# Mutating a nanobody against an Aspergillus phospholipase/carboxylesterase

The surface this nanobody covers on its target, an Aspergillus phospholipase/carboxylesterase, spans loops, strand and helix, mixing positively charged and hydrophobic side chains. All structures and binding changes here are computed predictions, not observations.

Target sequence: MPGSKPYPAPLVIAPQRSDRHTHTLILLHGRGSNGERFGQVFLESTHIARRLPTVKFVFPTARKRRSTVLKRIPINQWFDNYSLEDPNTRTDLQVDGLEESIFVLRGLIDEEARLLNGEYSRVIIGGLSQGCATSVLCLLGGFPEDGEIKQLGGFIGMSGWLPFQREISRLLGSSKDESVTDDDDPFSHDDEDGEDVPGHVQAINHIRDILDLSAL

Starting nanobody: QVQLQESGGGLVQAGGSLRLSCAASGTISGFNLTGWYRQAPGKEREFVATIMDNGSIYYADSVKGRFTISRDNAKNTVYLQMNSLKPEDTAVYYCAVFLVAPFGRAGDRLYWGQGTQVTVSS

Structure prediction before any mutation:
């Protein structure tokens, strides 16, 4: 699989109640930070560990990748961007990082679910800035096909965006009721993936294709 | 909105020294990096040195041991001390501030100064 280089160990904060682990939050930091810095600030500013004493917190750290925007400084980032101002520019540069980082994130989700008796609904994910972008794409893309549906417990997004938003929005707005009175409807005949497929399924399958997952 | 003002550029003989200053105005909070970049005629802008909000410092290999970045938080100013200057250091030097998810905005921001010319004569 792409991006098999080891990632730094996450910061892990055990539940305050040592006798009870009911949920896990996995939260991804922003570009240039790391799990330790982000986790410390998050917990200190929100006090959420005391308010949710049965929750475990996991703050992974992205591996170093050269930043195009910062003129190739190697920094901890989940994926590279060409432009901060227009995330739709050169989205091809984002694919390798997103695929690799989301593969790692899925592994963390799987491990935490295993620790919670296989209950994926007790695992919540999210993040800040590009960490939010990475985690929301993971949420929407889902897991490799294995015959079981894995439904996460929730999502916490902070100052993020949706990668590939322009294309995803286009697919969501596509209409099966777009009637074509012309006998030669090239889109109906030429698009195996789009034939009678709802826009939301087309959007999800586009994300899955980017993440090297099979279509639903 | 962050505004950056560079100063301290000029003409200097090879082997000489200059100190650049980057005074910032506006709100700088959260995770950030402030750094120096340079652009010689006909070349792409390249990284020189950066200092992060936590004090971590990185240098480009071409300037290690000759350039020192530092910060005065009270004056909201970052400095680049350039010693043992070479003609190859001739460029416009830019200050930049990178902010992770600045207040009230989605996404990260990168702000640039207008630049200051450094010319090193042989």
């Amino acid at each position: 699989m792409p991006g098999s280089k080891p990632y730094p160990a996450p910061l892990v904060i055990a539940p305050q109640r040592s006798d009870r682990h009911t949920h896990t939050l996995i939260l991804l930091h922003g570009r240039g930070s790391n799990g330790e810095r982000f986790g410390q600030v998050f917990l200190e500013s929100t006090h959420i560990a005391r308010r949710l004493p049965t929750v475990k917190f996991v703050f992974p750290t992205a591996r170093k990748r050269r930043s195009t925007v910062l003129k190739r400084i190697p920094i901890n980032q989940w994926f590279d961007n060409y432009s901060l101002e227009d995330p739709n520019t050169r989205t091809d540069l984002q694919v390798d990082g997103l695929e690799e980082s989301i593969f790692v994130l899925r592994g963390l989700i799987d491990e935490e679910a295993r620790l919670l008796n296989g209950e994926y609904s007790r695992v919540i994910i999210g993040g800040l800035s590009q960490g939010c972008a990475t985690s929301v794409l993971c949420l929407l893309g889902g897991f490799p096909e294995d015959g079981e549906i894995k439904q996460l417990g929730g999502f916490i997004g902070m100052s993020g965006w949706l990668p590939f938003q322009r294309e995803i929005s286009r697919l969501l707005g596509s209409s099966k009721d777009e009637s074509v009175t012309d006998d030669d409807d090239p889109f109906s005949h030429d698009d195996e993936d789009g034939e009678d497929v709802p826009g939301h399924v087309q959007a999800i399958n586009h994300i899955r294709d980017i993440l090297d997952l099979s279509a639903l | 909105q962050v505004q950056l003002q560079e100063s301290g550029g000029g003409l200097v003989q090879a082997g000489g020294s200059l100190r650049l200053s980057c005074a910032a105005s506006g709100t700088i909070s959260g995770f950030n990096l402030t750094g120096w970049y340079r652009q010689a005629p006909g070349k792409e802008r390249e990284f020189v040195a950066t200092i992060m909000d936590n004090g971590s410092i990185y240098y480009a290999d071409s300037v290690k041991g000759r350039f020192t970045i530092s910060r005065d938080n009270a004056k909201n100013t970052v400095y680049l001390q350039m010693n043992s200057l070479k003609p190859e250091d001739t460029a416009v030097y830019y200050c930049a501030v990178f902010l992770v998810a600045p207040f009230g905005r989605a996404g990260d921001r990168l702000y640039w100064g207008q630049g200051t010319q450094v010319t090193v004569s042989s």

Numbering runs sequentially along each chain, not by an antibody scheme. Every mutation is in the binder, and each mutant is built on and compared with the running best, initially the starting design.

## p.Met52Tyr and p.Phe103Leu

What do a CDR2 tyrosine and a CDR3 leucine do?

Result: The pair is predicted to improve binding and becomes the running best. Neither old residue holds a steady contact. Tyr52 lies against target Lys64 and Pro74 and hydrogen-bonds to the proline's backbone, while Leu103 meets target Val41 and Phe42, a hydrophobic helix surface suited to leucine. Either could contribute.

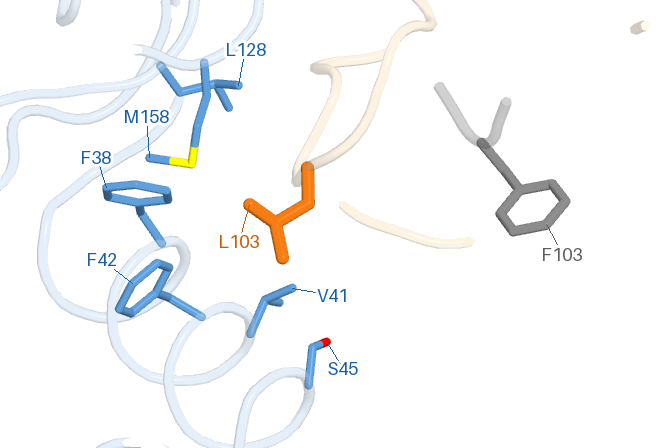
p.Phe103Leu near target Val41 and Phe42, with the old binder overlaid on the new pose (old side chain gray, new orange, target blue). Only one of the repeated predictions is pictured each time, with dashes for its possible hydrogen bonds; the text goes by what most predictions agree on, which may be fewer bonds.

## p.Phe31Asn and p.Leu110Ile

What if CDR1 takes an amide and CDR3 an isoleucine?

Result: Predicted affinity is lower. Asn31 keeps Phe31's contact with target Arg37 and adds a hydrogen bond to target Gly32's backbone. Ile110 retains target Leu70 and, like binder Asp108, gains target Leu84. These added contacts do not explain the decline.

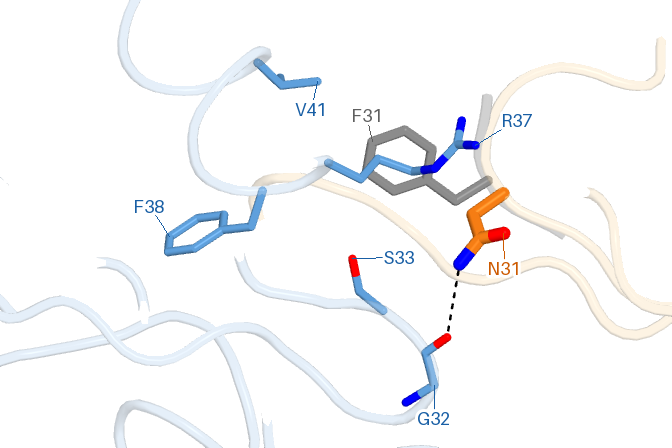
p.Phe31Asn near target Gly32 and Arg37.

## p.Asp53Gln and p.Pro102Leu

How do a CDR2 glutamine and a leucine in place of CDR3's proline fare?

Result: Predicted binding is about the same, so the running best stays. Gln53 replaces a salt bridge to target Arg37 with a hydrogen bond, suggesting a neutral partner can serve. Position 102 leaves target Val41 and only grazes target Leu128, while binder Leu33 gains target Ile73.

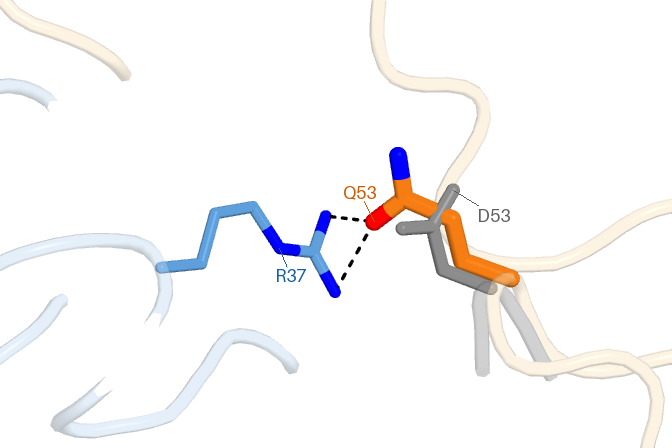
p.Asp53Gln beside target Arg37.

## p.Phe31Tyr and p.Leu110Ser

What follows from adding hydroxyls in CDR1 and CDR3?

Result: This mutant is predicted to bind far worse. Phe31 originally rests on target Arg37 and Leu110 on target Leu70, but the new pose is too uncertain to read. Small, polar serine is plausibly a poor partner for leucine, though neither mutation is isolated.

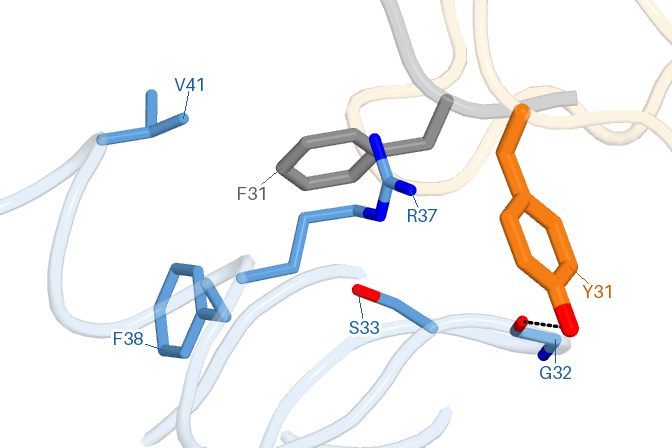
p.Phe31Tyr with target Ser33, Arg37 and Phe38.

## p.Thr34Ala and p.Ala106Gly

Does trimming side chains in CDR1 and CDR3 matter?

Result: The trimming is predicted to impair binding. Neither position holds a steady contact before or after, and binder Leu33 gains target Ile73, so contacts offer no explanation. Altered loop support or flexibility is possible.

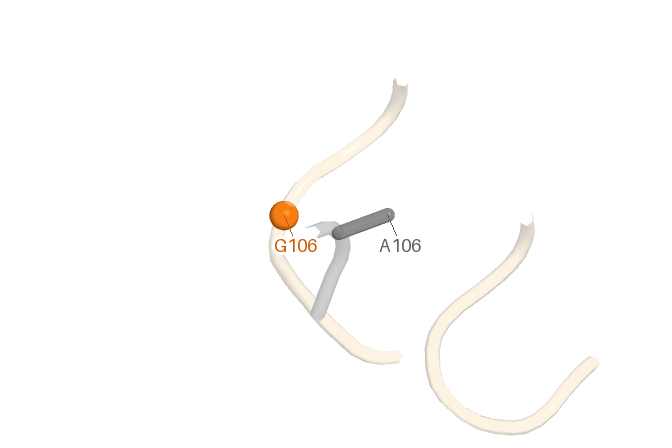
p.Ala106Gly, with the old binder overlaid on the new pose and no target residue near enough to draw.

## p.Phe31Asn and p.Asp108Ser

What happens when Asn31 accompanies a CDR3 serine?

Result: The mutant is predicted to bind worse. Asn31 again meets target Gly32 and Arg37. Ser108 loses the aspartate's salt bridge to target Arg31, merely brushing it and target Leu84. The lost charge pair is a plausible cause, but Asn31 now appears in two setbacks.

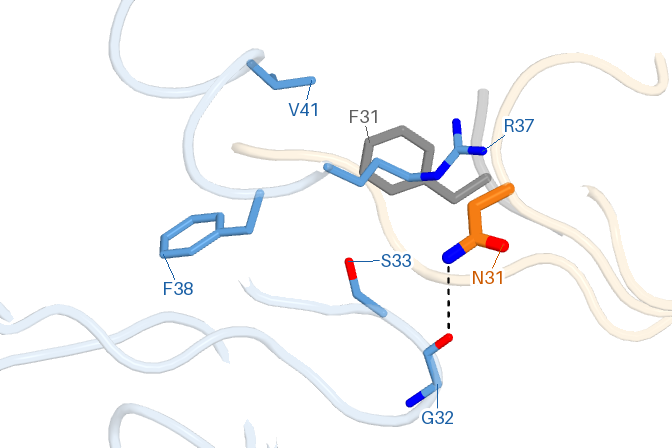
p.Phe31Asn with target Gly32, Ser33 and Arg37.

## p.Phe31Arg and p.Gly104Asn

What about an arginine in CDR1 and an asparagine in CDR3?

Result: Predicted affinity hardly moves, and neither mutation is kept. Arg31 of the binder stays against target Arg37 despite their like charges, and Asn104 loses glycine's backbone hydrogen bond to target Ser159. New contacts may compensate: binder Leu103, Ala106 and Asp108 settle against target Leu128, Ser159 and Arg31, respectively.

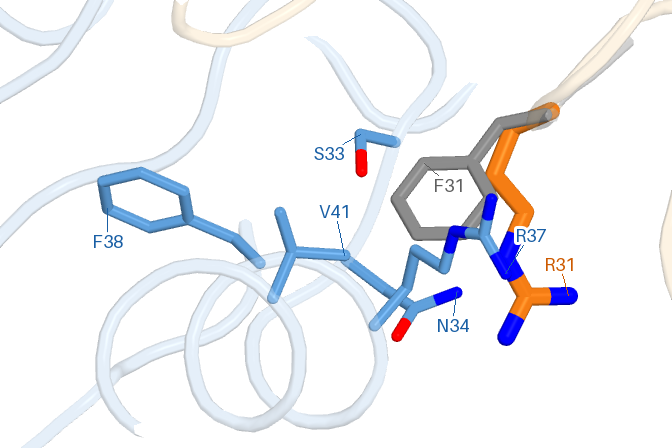
p.Phe31Arg near target Asn34 and Arg37.

## p.Ser56Asp and p.Pro102Thr

How do a CDR2 aspartate and a CDR3 threonine perform?

Result: Predicted affinity is higher, making this the running best. Position 56 has no steady contact either way. Thr102 gives up target Val41 and just skims target Leu128, while binder Asp108 gains target Leu84. Contacts explain little here; extra negative charge may suit this basic surface.

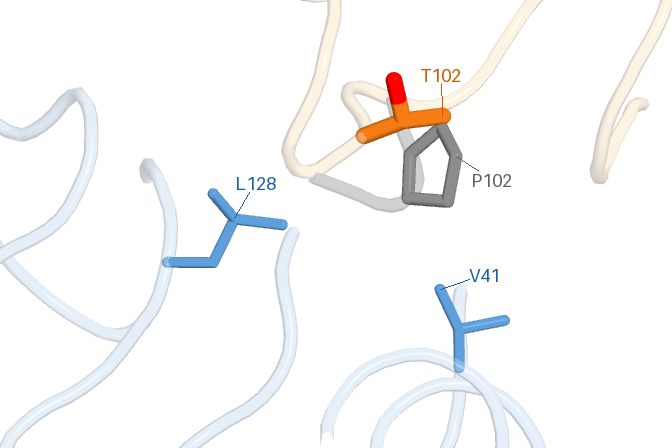
p.Pro102Thr with target Val41 and Leu128.

## p.Thr50Ser and p.Leu103Tyr

What if a CDR2 residue shrinks while a CDR3 residue grows?

Result: These mutations are predicted to impair binding. Without threonine's methyl, Ser50 scarcely reaches target Ile73. Tyr103 loses leucine's contact with target Phe42 and only grazes target Leu128. Both changes loosen hydrophobic contacts, so either may be responsible.

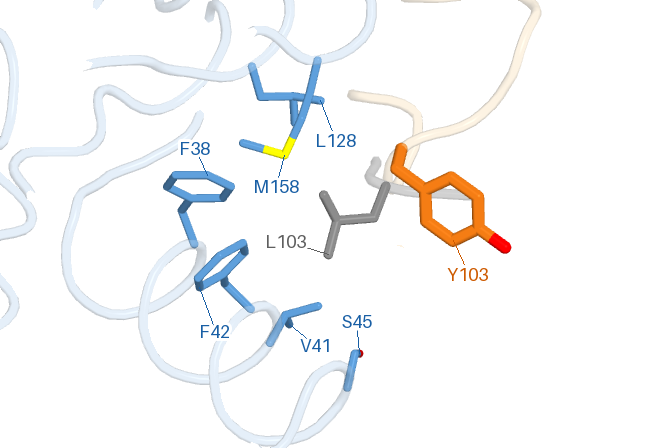
p.Leu103Tyr near target Val41, Phe42 and Leu128.

## p.Tyr58Trp and p.Thr102His

What do tryptophan in CDR2 and histidine in CDR3 bring?

Result: Predicted affinity is lower. Trp58 stays on target Pro74 but loses tyrosine's hydrogen bond to target Arg66. His102, like threonine, skims target Leu128, and binder Phe31 loses target Gly32. The lost bond or added bulk could matter.

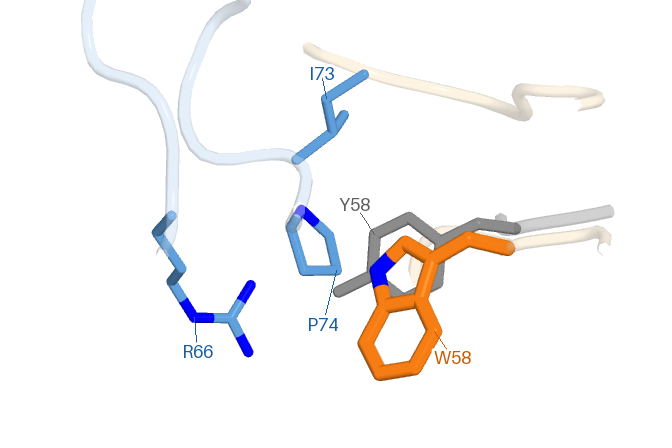
p.Tyr58Trp beside target Arg66 and Pro74.

## p.Gly30Ser and p.Phe31Tyr

How do two neighboring CDR1 hydroxyls behave?

Result: Predicted binding is essentially unchanged, and the running best stands. Tyr31 loses phenylalanine's contacts with target Gly32, Ser33 and Arg37. Position 30, previously just brushing that arginine, now hydrogen-bonds to it through its backbone, perhaps compensating. Tolerance of Tyr31 here casts suspicion on Ser110 in the earlier pairing.

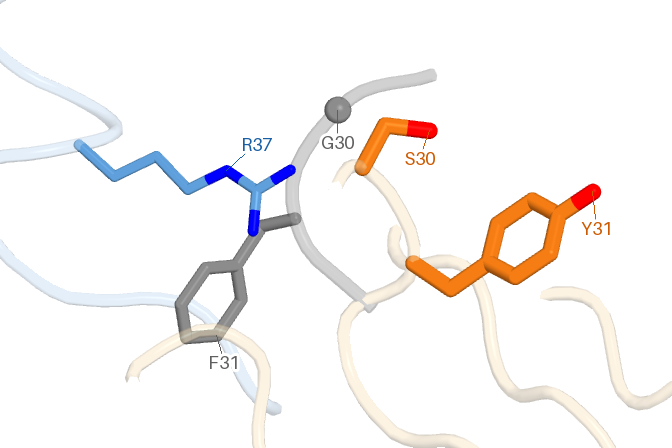
p.Gly30Ser and p.Phe31Tyr near target Arg37, with the old binder overlaid on the new pose.

## p.Tyr58Ser and p.Phe98Ile

What follows when CDR2 and CDR3 each give up an aromatic ring?

Result: Predicted affinity is much lower. Ser58 loses the bond to target Arg66 and hardly reaches target Pro74. Phe98 spans target Arg31, Leu70 and Leu84, whereas Ile98 keeps only Leu70. Binder Leu33 gains target Ile75 and binder Tyr52 gains target Lys64, apparently too little to replace the broad ring surfaces.

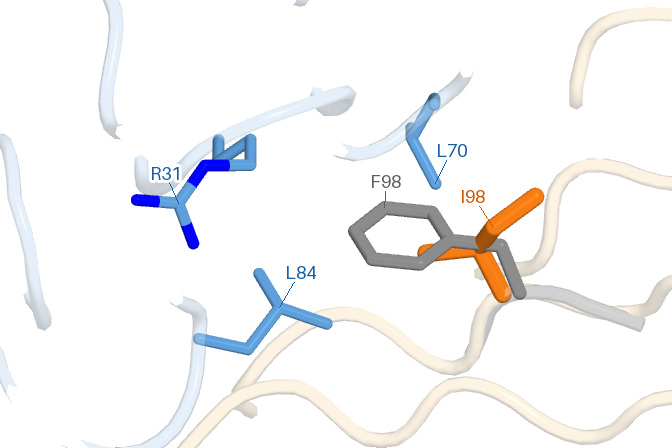
p.Phe98Ile with target Arg31, Leu70 and Leu84.

## p.Tyr58Glu and p.Thr102Asp

What do acids in CDR2 and CDR3 do?

Result: Predicted binding stays about level, so neither is carried forward. Glu58 loses the bond to target Arg66 but, unlike serine, still lies against target Pro74. Asp102 grazes target Leu128 as threonine does. The Arg66 bond thus seems dispensable, at least with added negative charge.

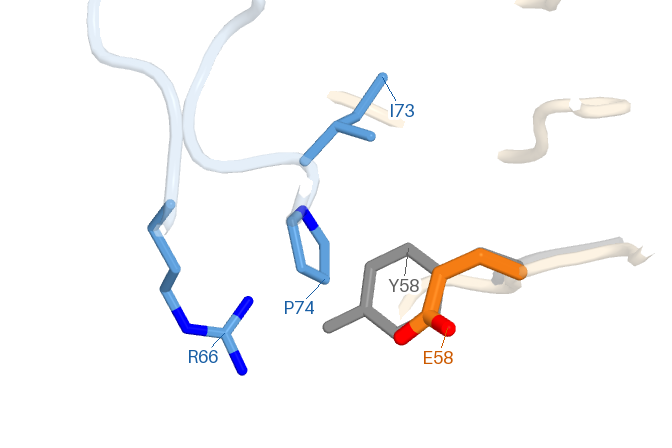
p.Tyr58Glu beside target Arg66 and Pro74.

## p.Leu33Ile and p.Arg105Pro

How do a CDR1 isoleucine and a CDR3 proline fare?

Result: The mutant is predicted to bind better and becomes the running best. Leu33 only brushes target Ile73 and Ile75, whereas Ile33 nestles against Ile75. Position 105 has no steady contact either way, but proline may stiffen the loop and removes a positive charge. The pair comes out ahead although binder Phe31 loses target Gly32 and binder Tyr37 loses target Leu70.

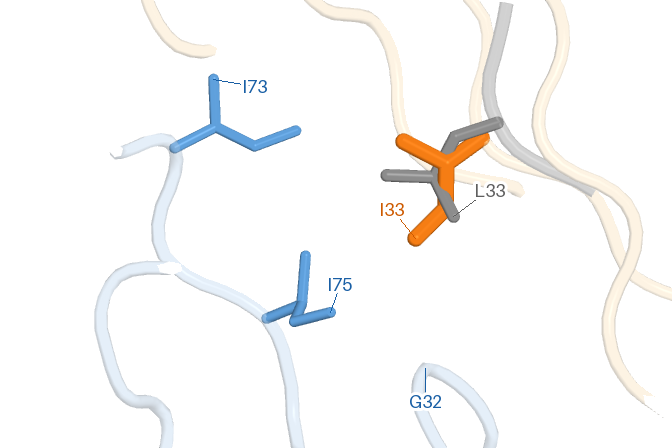
p.Leu33Ile near target Ile73 and Ile75.

## p.Gly30Arg and p.Thr50His

What about arginine in CDR1 with histidine in CDR2?

Result: This pair is predicted to impair binding. Arg30 swaps glycine's glancing contact with target Arg37 for a salt bridge to target Glu44. His50 keeps threonine's contact with target Ile73, and binder Tyr37 regains target Leu70. The contacts leave the decline unexplained.

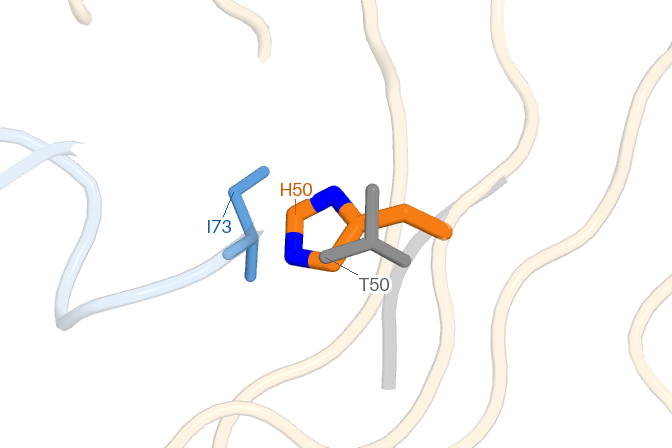
p.Thr50His beside target Ile73.

## The overall best

The best design carries p.Leu33Ile, p.Met52Tyr, p.Ser56Asp, p.Pro102Thr, p.Phe103Leu and p.Arg105Pro. It is predicted to bind far better than the start, with a confidently modelled interface.

Final nanobody: QVQLQESGGGLVQAGGSLRLSCAASGTISGFNITGWYRQAPGKEREFVATIYDNGDIYYADSVKGRFTISRDNAKNTVYLQMNSLKPEDTAVYYCAVFLVATLGPAGDRLYWGQGTQVTVSS

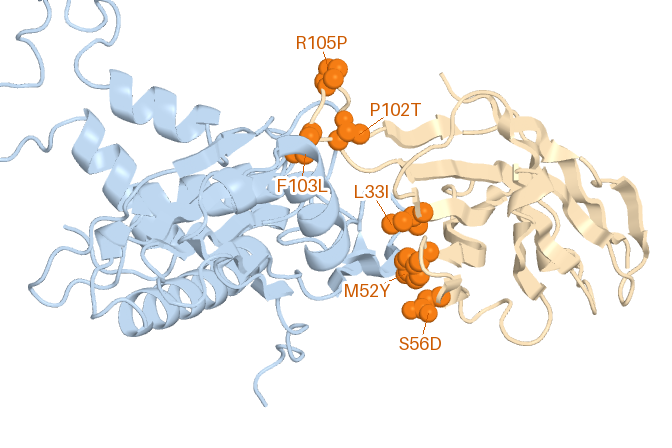
The final complex, with the target pale blue, the binder pale orange and the mutated side chains as orange spheres.

## What this target wants

Because the mutations come in pairs, single-position preferences are inferences. The predictions favor covering the target's hydrophobic patches: binder Phe98 across Arg31, Leu70 and Leu84, Leu110 on Leu70, and Leu103 on Val41, Phe42 and Leu128. Along the target strand, they favor binder Ile33 on Ile75, Thr50 on Ile73, and Tyr52 and Tyr58 on Pro74, with glutamate tolerated at 58. Framework Tyr37 and Phe47 add contact with target Lys71.

For the target's arginines, the predictions favor binder Asp108 opposite Arg31 and a polar partner at binder position 53 for Arg37. Binder Phe31 also meets Arg37, though arginine and tyrosine are tolerated in their pairings. Asp56, Thr102 and Pro105 belong to the best binder despite little direct contact.

The predictions argue against shrinking binder positions 50, 58, 98, 108 or 110, and against Asn31, Tyr103 or the Ala34 and Gly106 pair. An extra hydrogen bond or salt bridge does not guarantee higher predicted affinity.